The target is the protein ApaG from Alphaproteobacteria.

Target sequence: MNNKSYVKNNIVYPYTEVTQNIRVSVNTNYLSDQSEPDKNLWLWSYHILIENLNKSSVKLIDRHWKITDCTGYIQEVKGEGVVGKQPKIDPNNYFEYSSGTPLRVSSGFMTGSYGMKWRNNEYFKINIPTFSLDVPSSNKIIN

Starting minibinder sequence: MKLSKVTLILIRYLLKDAEIVSVDEFDGVKLKQISDDQYLGIIVAKDGRKFSLLLAVNKETKEAFLVEIKEIDKNQ

Folding the sequences together gives this model.
Amino acid sequence: MNNKSYVKNNIVYPYTEVTQNIRVSVNTNYLSDQSEPDKNLWLWSYHILIENLNKSSVKLIDRHWKITDCTGYIQEVKGEGVVGKQPKIDPNNYFEYSSGTPLRVSSGFMTGSYGMKWRNNEYFKINIPTFSLDVPSSNKIIN
Amino acid sequence: MKLSKVTLILIRYLLKDAEIVSVDEFDGVKLKQISDDQYLGIIVAKDGRKFSLLLAVNKETKEAFLVEIKEIDKNQ
Repeated sequence: MNNKSYVKNNIVYPYTEVTQNIRVSVNTNYLSDQSEPDKNLWLWSYHILIENLNKSSVKLIDRHWKITDCTGYIQEVKGEGVVGKQPKIDPNNYFEYSSGTPLRVSSGFMTGSYGMKWRNNEYFKINIPTFSLDVPSSNKIIN
Repeated sequence: MKLSKVTLILIRYLLKDAEIVSVDEFDGVKLKQISDDQYLGIIVAKDGRKFSLLLAVNKETKEAFLVEIKEIDKNQ
């Protein structure tokens, strides 16, 4: 992502990507007060905003996203819908939701995709921008 | 099943501005099983806002972990 941040409804989204005129934006927060690094527990929250910039409706069908930590350990979420729904997103409308995840180390990243359908039922994928789950600071030790 | 401590922390953080009535009473959340290991629930805040909660249960520990949360009726 460039130095431009996307802002919507007073939320800053540092990570954003447009695929087939659908914008996926992600805001992340490190939960420093609730994390316990001395017990190998680092916590993040993230908020995802999906905006339809097309002139016709799209339908969210499934998602596949993957969290990879700096040791190479992988967690995946894959399946139909989001929060039990396959929403239809009309032109200039949006769908948004939140989650969070623990890591066993202080660094990782998420990536993935949503499966979508056009009005004619043609399936296509859109990208979730790759975003970092890093402790905010320069504390990391560089080898 | 019980919510894992990490899940409780995440839910409280994500819903901190909604003034959720006591979360130590999550046994009152009505959960509907939607797959072998996933349950959908609804949380109602003091101000009347409602949130969908998707949880996944670890079969060995019987603990539930947060998958996704969304405010109901937002953008609809």

Every structure and binding outcome described here is a computed prediction, and none comes from an experiment.

## L10R/L66G

The binder's helical Leu10 rests against target Gly100, and its Leu66, in the fourth strand, against target Ser99. What happens when L10R/L66G replaces both?

The pair is predicted to be severely damaging, and no reliable complex emerges. Arginine may bring charge into a snug nonpolar contact, while glycine may loosen the strand, but their effects cannot be separated here.

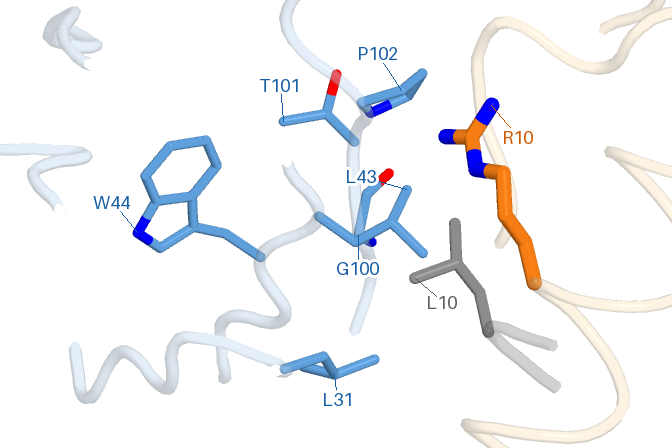
L10R on the earlier pose near target Gly100 and Thr101, with the old side chain gray, the new one orange and target residues blue. Only one of the repeated predictions is pictured each time, with dashes for its possible hydrogen bonds; only those that persist from model to model count as bonds in the text.

## V29I

Binder Val29 sits in a loop and has no lasting contact with the target. Does the extra carbon of V29I matter?

This substitution is predicted to weaken binding greatly, leaving the binder's placement uncertain. The contacts offer no explanation, though a disturbance of the binder's own fold is possible.

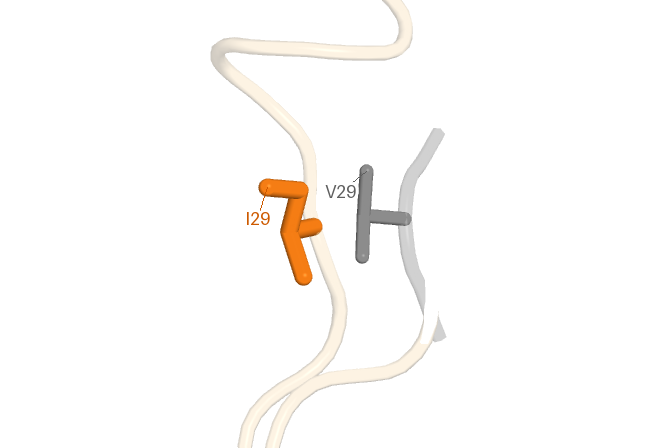
V29I, with no target residue near enough to be drawn.

## E68W

In the binder's fourth strand, Glu68 forms a salt bridge with target Arg63, hydrogen-bonds to the backbone of Val83, and touches Val82, Val83 and Tyr97. How does a large aromatic side chain fare in E68W?

The candidate is predicted to bind more weakly than the starting sequence. Trp68 lies against target Arg63, Val83, Phe95 and Tyr97, and nearby binder residues gain some contacts and lose others. Both polar interactions of the glutamate are gone, and ring packing apparently cannot repay them.

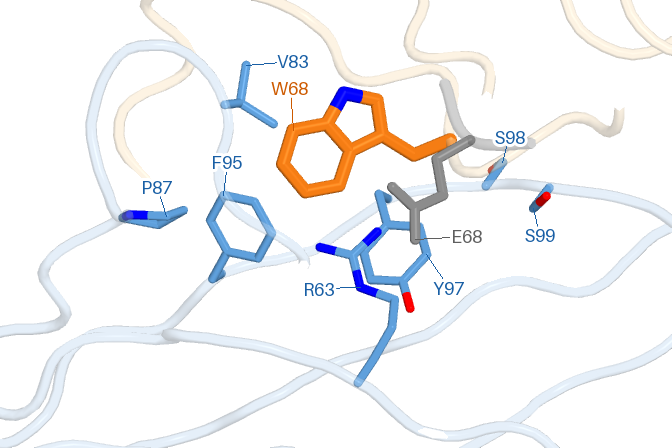
E68W among target Arg63, Val83, Phe95 and Tyr97.

## L10Q/E68V

What if L10Q/E68V makes the binder polar where Leu10 meets target Gly100, and nonpolar where Glu68 meets target Arg63?

The prediction is strongly deleterious, with no dependable binding arrangement. Valine cannot supply the polar bonds of Glu68, and glutamine may suit the helix contact poorly. Either could be responsible.

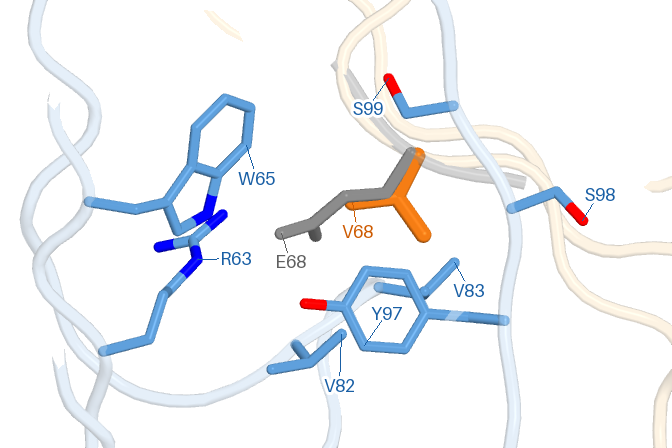
E68V on the earlier pose, near target Arg63, Val83 and Tyr97.

## I9Y

Ile9, on the binder's helix, nestles against target Gln34 and Leu43. What does I9Y do to that contact?

Binding is predicted to weaken sharply, and the model finds no convincing way to dock the binder. A long, rigid ring with a hydroxyl tip probably fits badly where the compact isoleucine sits.

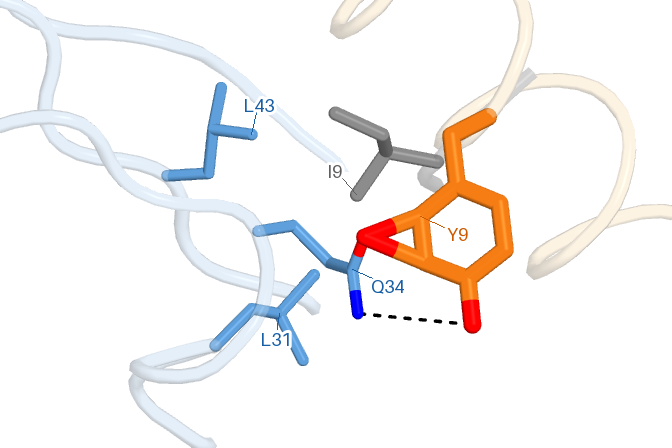
I9Y beside target Leu31, Gln34 and Leu43.

## I69E

Binder Ile69 pairs backbone to backbone with target Ser98 and also leans against that residue. How does I69E affect this meeting of strands?

It is predicted to be very harmful, and the complex becomes uncertain. Glutamate has the same backbone groups, so the likely trouble is its side chain, which is charged and less inclined than isoleucine to form a strand.

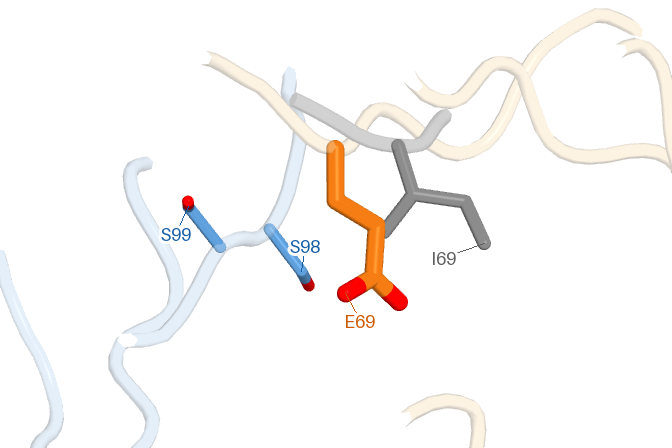
I69E on the earlier pose, next to target Ser98 and Ser99.

## L10Q

What does L10Q do by itself, with only the binder's leucine against target Gly100 changed?

Even alone, it is predicted to be highly damaging and yields no trustworthy complex. Glycine has no side chain, so Leu10 can lie close to the target's backbone, where an amide might shed water without finding a partner. This substitution could account for the L10Q/E68V result, leaving the effect of valine unknown.

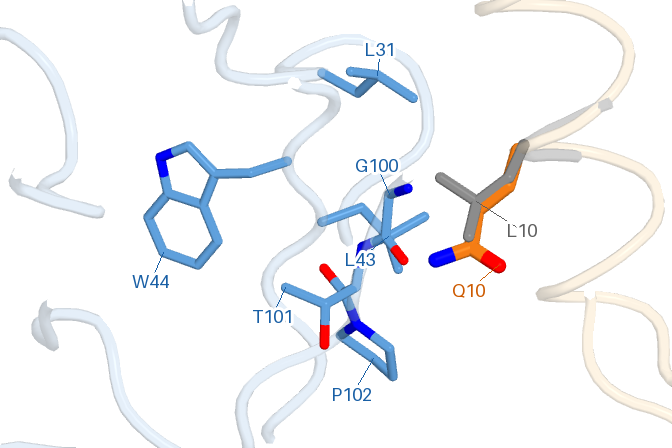
L10Q on the earlier pose, facing target Leu43, Gly100 and Thr101.

## E68Q/K74R

E68Q/K74R removes the charge from binder Glu68, the partner of target Arg63, and exchanges loop residue Lys74, which only grazes target Glu96. What follows?

The combination is predicted to be neutral, and the parent sequence stays. Gln68 hydrogen-bonds to target Arg63 and touches Tyr97, while Arg74 makes no persistent contact. A polar partner of the right length may be enough for Arg63, even without a charge.

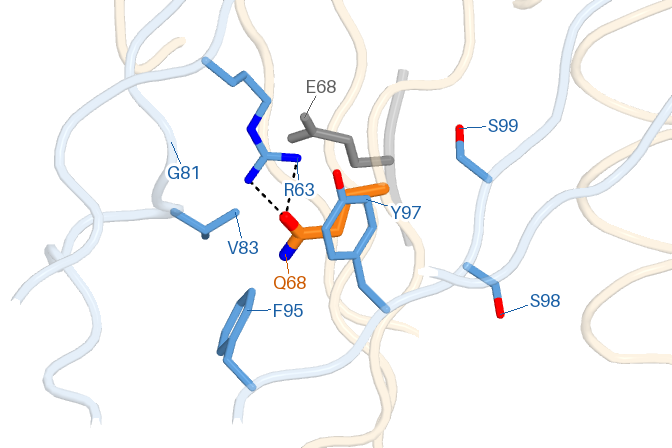
E68Q near target Arg63, Val83 and Tyr97.

## S22P

Ser22 lies in a binder loop, without any regular contact with the target. What comes of putting proline there with S22P?

The candidate is predicted to bind far more weakly, with no well-defined position on the target. No lost contact explains this. Proline restricts the backbone and lacks an amide hydrogen, so it may distort the loop.

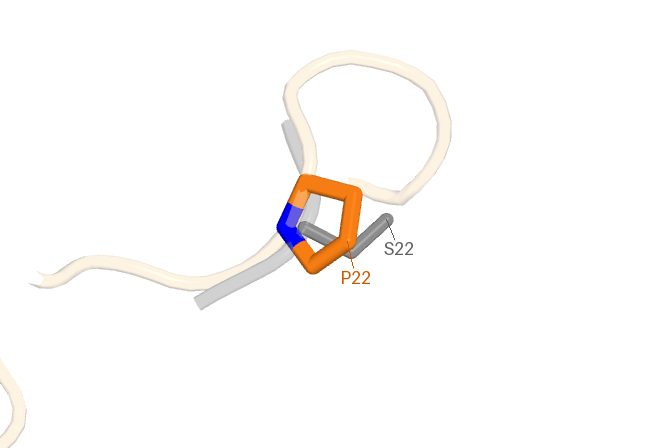
S22P on the earlier pose, with no target residue in drawing range.

## L10V/Q76I

L10V/Q76I shortens the binder side chain facing target Gly100 and replaces the terminal Gln76, which just brushes target Lys88. How do two branched, nonpolar residues do?

Together they are predicted to be markedly deleterious, and no credible complex forms. Valine has less reach than leucine and suits helices less well, making it the likelier cause, although Q76I is not tested separately.

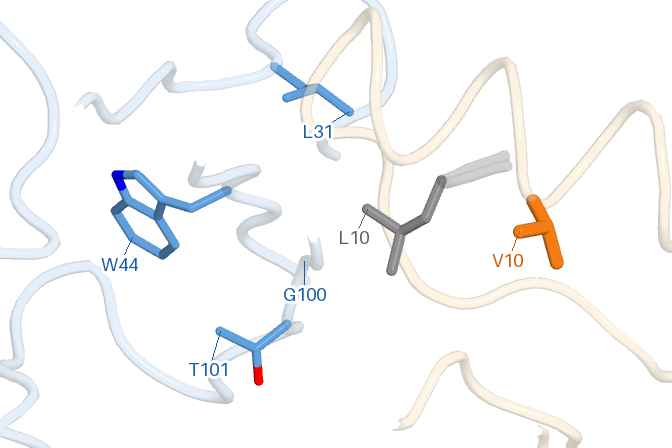
L10V on the earlier pose, near target Leu31, Gly100 and Thr101.

## Y13H/L14I

On the binder's helix, Tyr13 covers target Asn29, Leu31 and Ser45, and Leu14 touches target Ser98 and Ser99. What is the effect of Y13H/L14I?

This pair is predicted to strengthen binding, and it becomes the parent sequence. His13 stays against target Leu31 and hydrogen-bonds to Ser45, while Ile14 keeps both serine contacts. Binder Leu10 now also reaches target Thr101, though binder Asn75 no longer rests on Tyr94. The helix may seat more closely, but neither substitution can be credited alone.

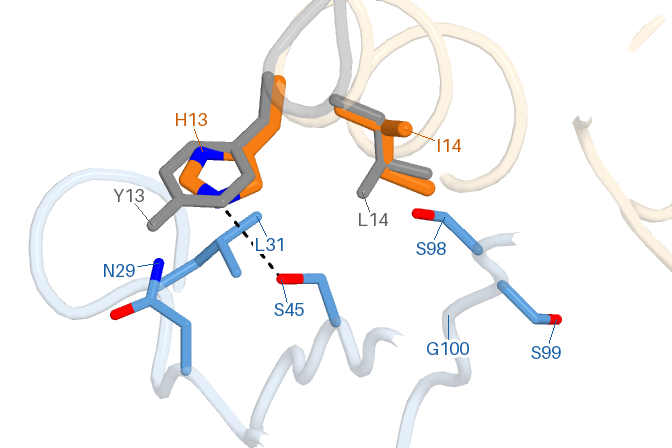
Y13H and L14I opposite target Asn29, Leu31, Ser45, Ser98 and Ser99.

## K5R/I14L

Binder Lys5 only skims target Glu36, and Ile14 lies on target Ser98 and Ser99. Where does K5R/I14L lead, adding an arginine and restoring the leucine?

It is predicted to bind much more weakly than the parent sequence. Arg5 gains a salt bridge to target Glu36, but Leu14 touches only Ser99, and binder His13 loses its hydrogen bond to Ser45. Isoleucine may help position the histidine, or the arginine may shift the helix. Either way, a new salt bridge is no guarantee of improvement.

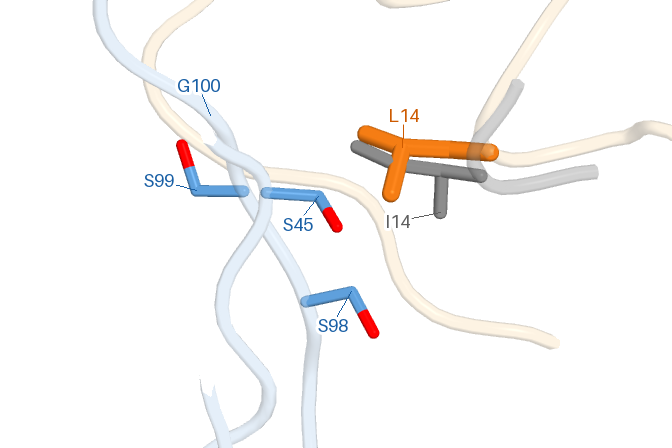
I14L near target Ser45, Ser98 and Ser99.

## V6M

The binder's helical Val6 fits against target Leu41, Leu43 and Pro102. How does this nonpolar patch respond to the longer side chain of V6M?

Methionine is predicted to be strongly harmful. It touches the same target residues, yet binder Leu10 loses its contact with Thr101. The extra length may prop the helix away from the surface.

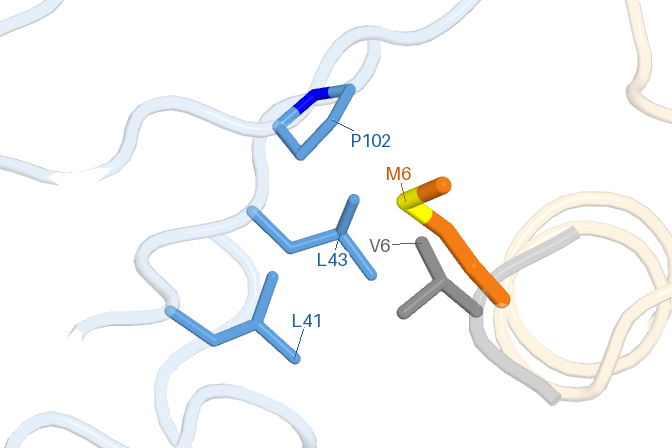
V6M against target Leu41, Leu43 and Pro102.

## L66P/E68D

Binder Leu66 touches target Ser99, and Glu68 reaches target Arg63 and the Val83 backbone. What does L66P/E68D do to their strand?

A large loss of binding is predicted, with no reliable docked structure. Proline tends to disrupt strands, and aspartate keeps the charge but may be too short for both partners. The blame cannot be divided.

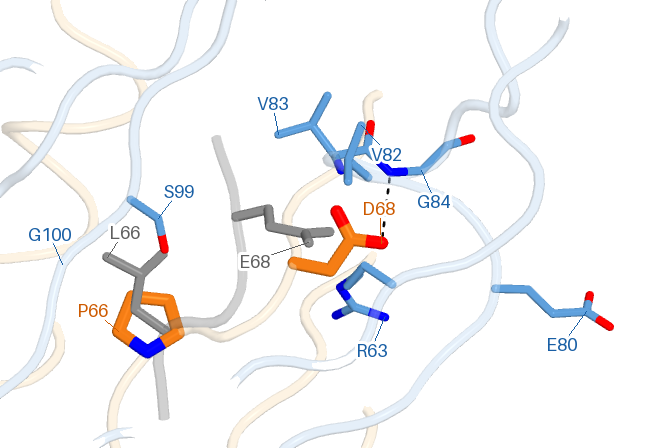
L66P and E68D near target Arg63, Val83, Ser99 and Gly100.

## E68Y/K70N

Along the same binder strand, Lys70 lies over target Val83 and Phe95 and hydrogen-bonds to the backbone of Glu96. What if E68Y/K70N changes it together with Glu68, the partner of target Arg63?

The result is predicted to be severely deleterious, and the binding mode is unresolved. Tyrosine may share the drawbacks of tryptophan at position 68, while asparagine lacks the long carbon chain with which lysine covers nonpolar residues. Both may contribute.

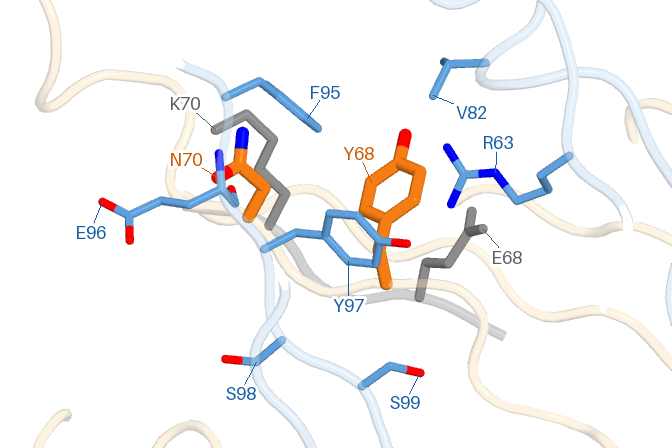
E68Y and K70N near target Arg63, Phe95, Glu96 and Tyr97.

## L10A

In the parent sequence, binder Leu10 contacts target Gly100 and Thr101. How does the small, helix-favoring alanine of L10A compare?

Alanine is predicted to weaken binding drastically, and no convincing complex remains. Since it suits a helix, the likely cause is the gap it leaves. Position 10 seems to need the size of leucine as well as its nonpolar character.

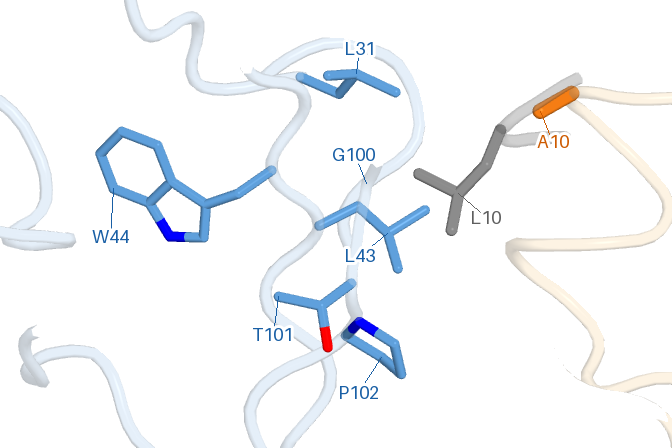
L10A on the earlier pose, facing target Gly100, Thr101 and Pro102.

## E68F/I69E

E68F/I69E puts a ring where binder Glu68 meets target Arg63, and an acid where Ile69 pairs with target Ser98. What does moving the charge along by one residue do?

This candidate is predicted to bind far more weakly and has no dependable placement. Neighboring side chains in a strand point in opposite directions, so Glu69 is unlikely to stand in for Glu68. I69E alone is already predicted to be very harmful, which obscures the role of phenylalanine.

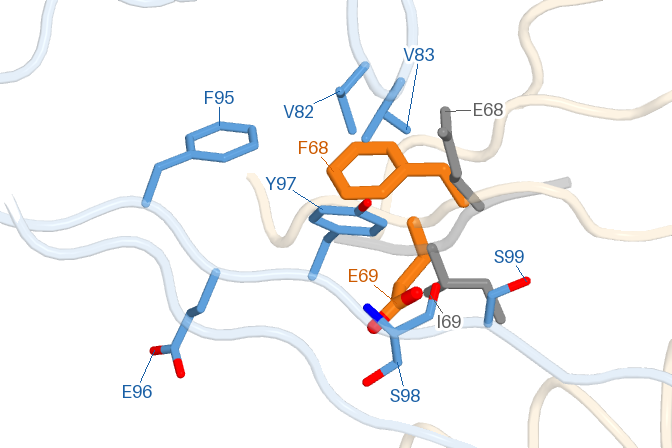
E68F and I69E on the earlier pose, near target Val83, Tyr97 and Ser98.

## L66Q

Binder Leu66 rests on target Ser99. What happens when L66Q alone gives this strand position a polar tip?

The substitution is predicted to be beneficial and joins the parent sequence. Gln66 hydrogen-bonds to target Tyr46 and lies against Trp65. Binder Gln38 also engages the target, touching Val77 and hydrogen-bonding to Arg63 and the Lys78 backbone, while binder Leu40 loses Val83 and Glu68 loses Val82. The amide probably suits the tyrosine's hydroxyl, and the sheet appears to settle into a better-connected position.

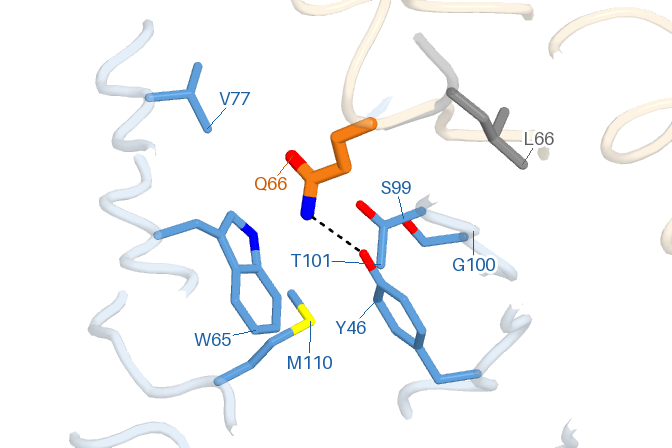
L66Q near target Tyr46, Trp65 and Ser99, with the old binder laid onto the new pose.

## H13Y/Q66H

Binder His13 now hydrogen-bonds to target Asn29 and touches Leu31, while Gln66 engages target Tyr46 and Trp65. How does H13Y/Q66H compare?

The pair is predicted to be tolerated, with no clear gain, so the parent sequence is kept. Tyr13 covers target Asn29, Leu31 and Ser45, and His66 rests on Trp65 and Val77. Both hydrogen bonds and a few contacts elsewhere disappear. Ring packing may compensate, or one substitution may offset the other.

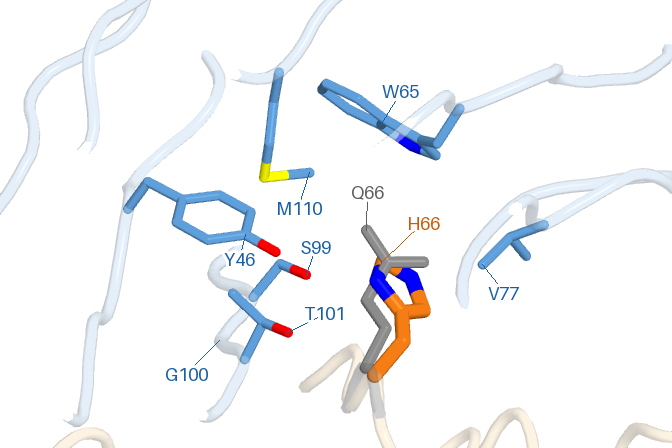
Q66H near target Tyr46, Trp65 and Val77.

## What ApaG asks of a binder

The best design carries Y13H/L14I/L66Q and is predicted to bind much more tightly than the starting sequence, in a confidently modelled complex.

Final sequence: MKLSKVTLILIRHILKDAEIVSVDEFDGVKLKQISDDQYLGIIVAKDGRKFSLLLAVNKETKEAFQVEIKEIDKNQ

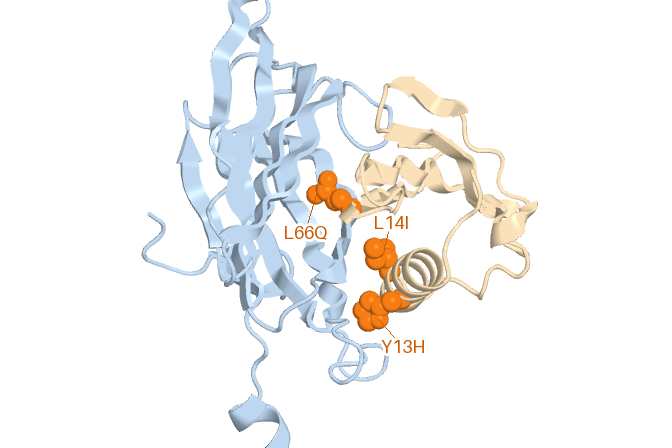
The final complex, with the target pale blue, the binder pale orange and side chains that differ from the start as orange spheres.

On the binder's helix, the predictions favor closely fitted nonpolar side chains: Val6 against target Leu41 and Pro102, Ile9 against Gln34 and Leu43, and Leu10 against Gly100 and Thr101. Ile14 on target Ser98 and Ser99 is favored in company with His13, although tyrosine also serves at position 13 alongside His66.

In the fourth strand, they favor backbone pairing of binder Val67 and Ile69 with target Gly100 and Ser98, flanked by side chains with polar tips. Gln66 reaches target Tyr46, glutamate or perhaps glutamine at position 68 meets Arg63, and Lys70 spans Val83, Phe95 and Tyr97. Binder Gln38, Asn58 and Phe65 extend the modelled interface toward target Gln75 and Val77, but are never varied.

The predictions argue against extra bulk at binder positions 6 and 9, a small or polar residue at 10, an aromatic ring at 68 and an acid at 69. Glycine and proline at 66 are suspect, though seen only with other substitutions. Loop positions 22 and 29 also call for care, since distance from the target does not make a change harmless.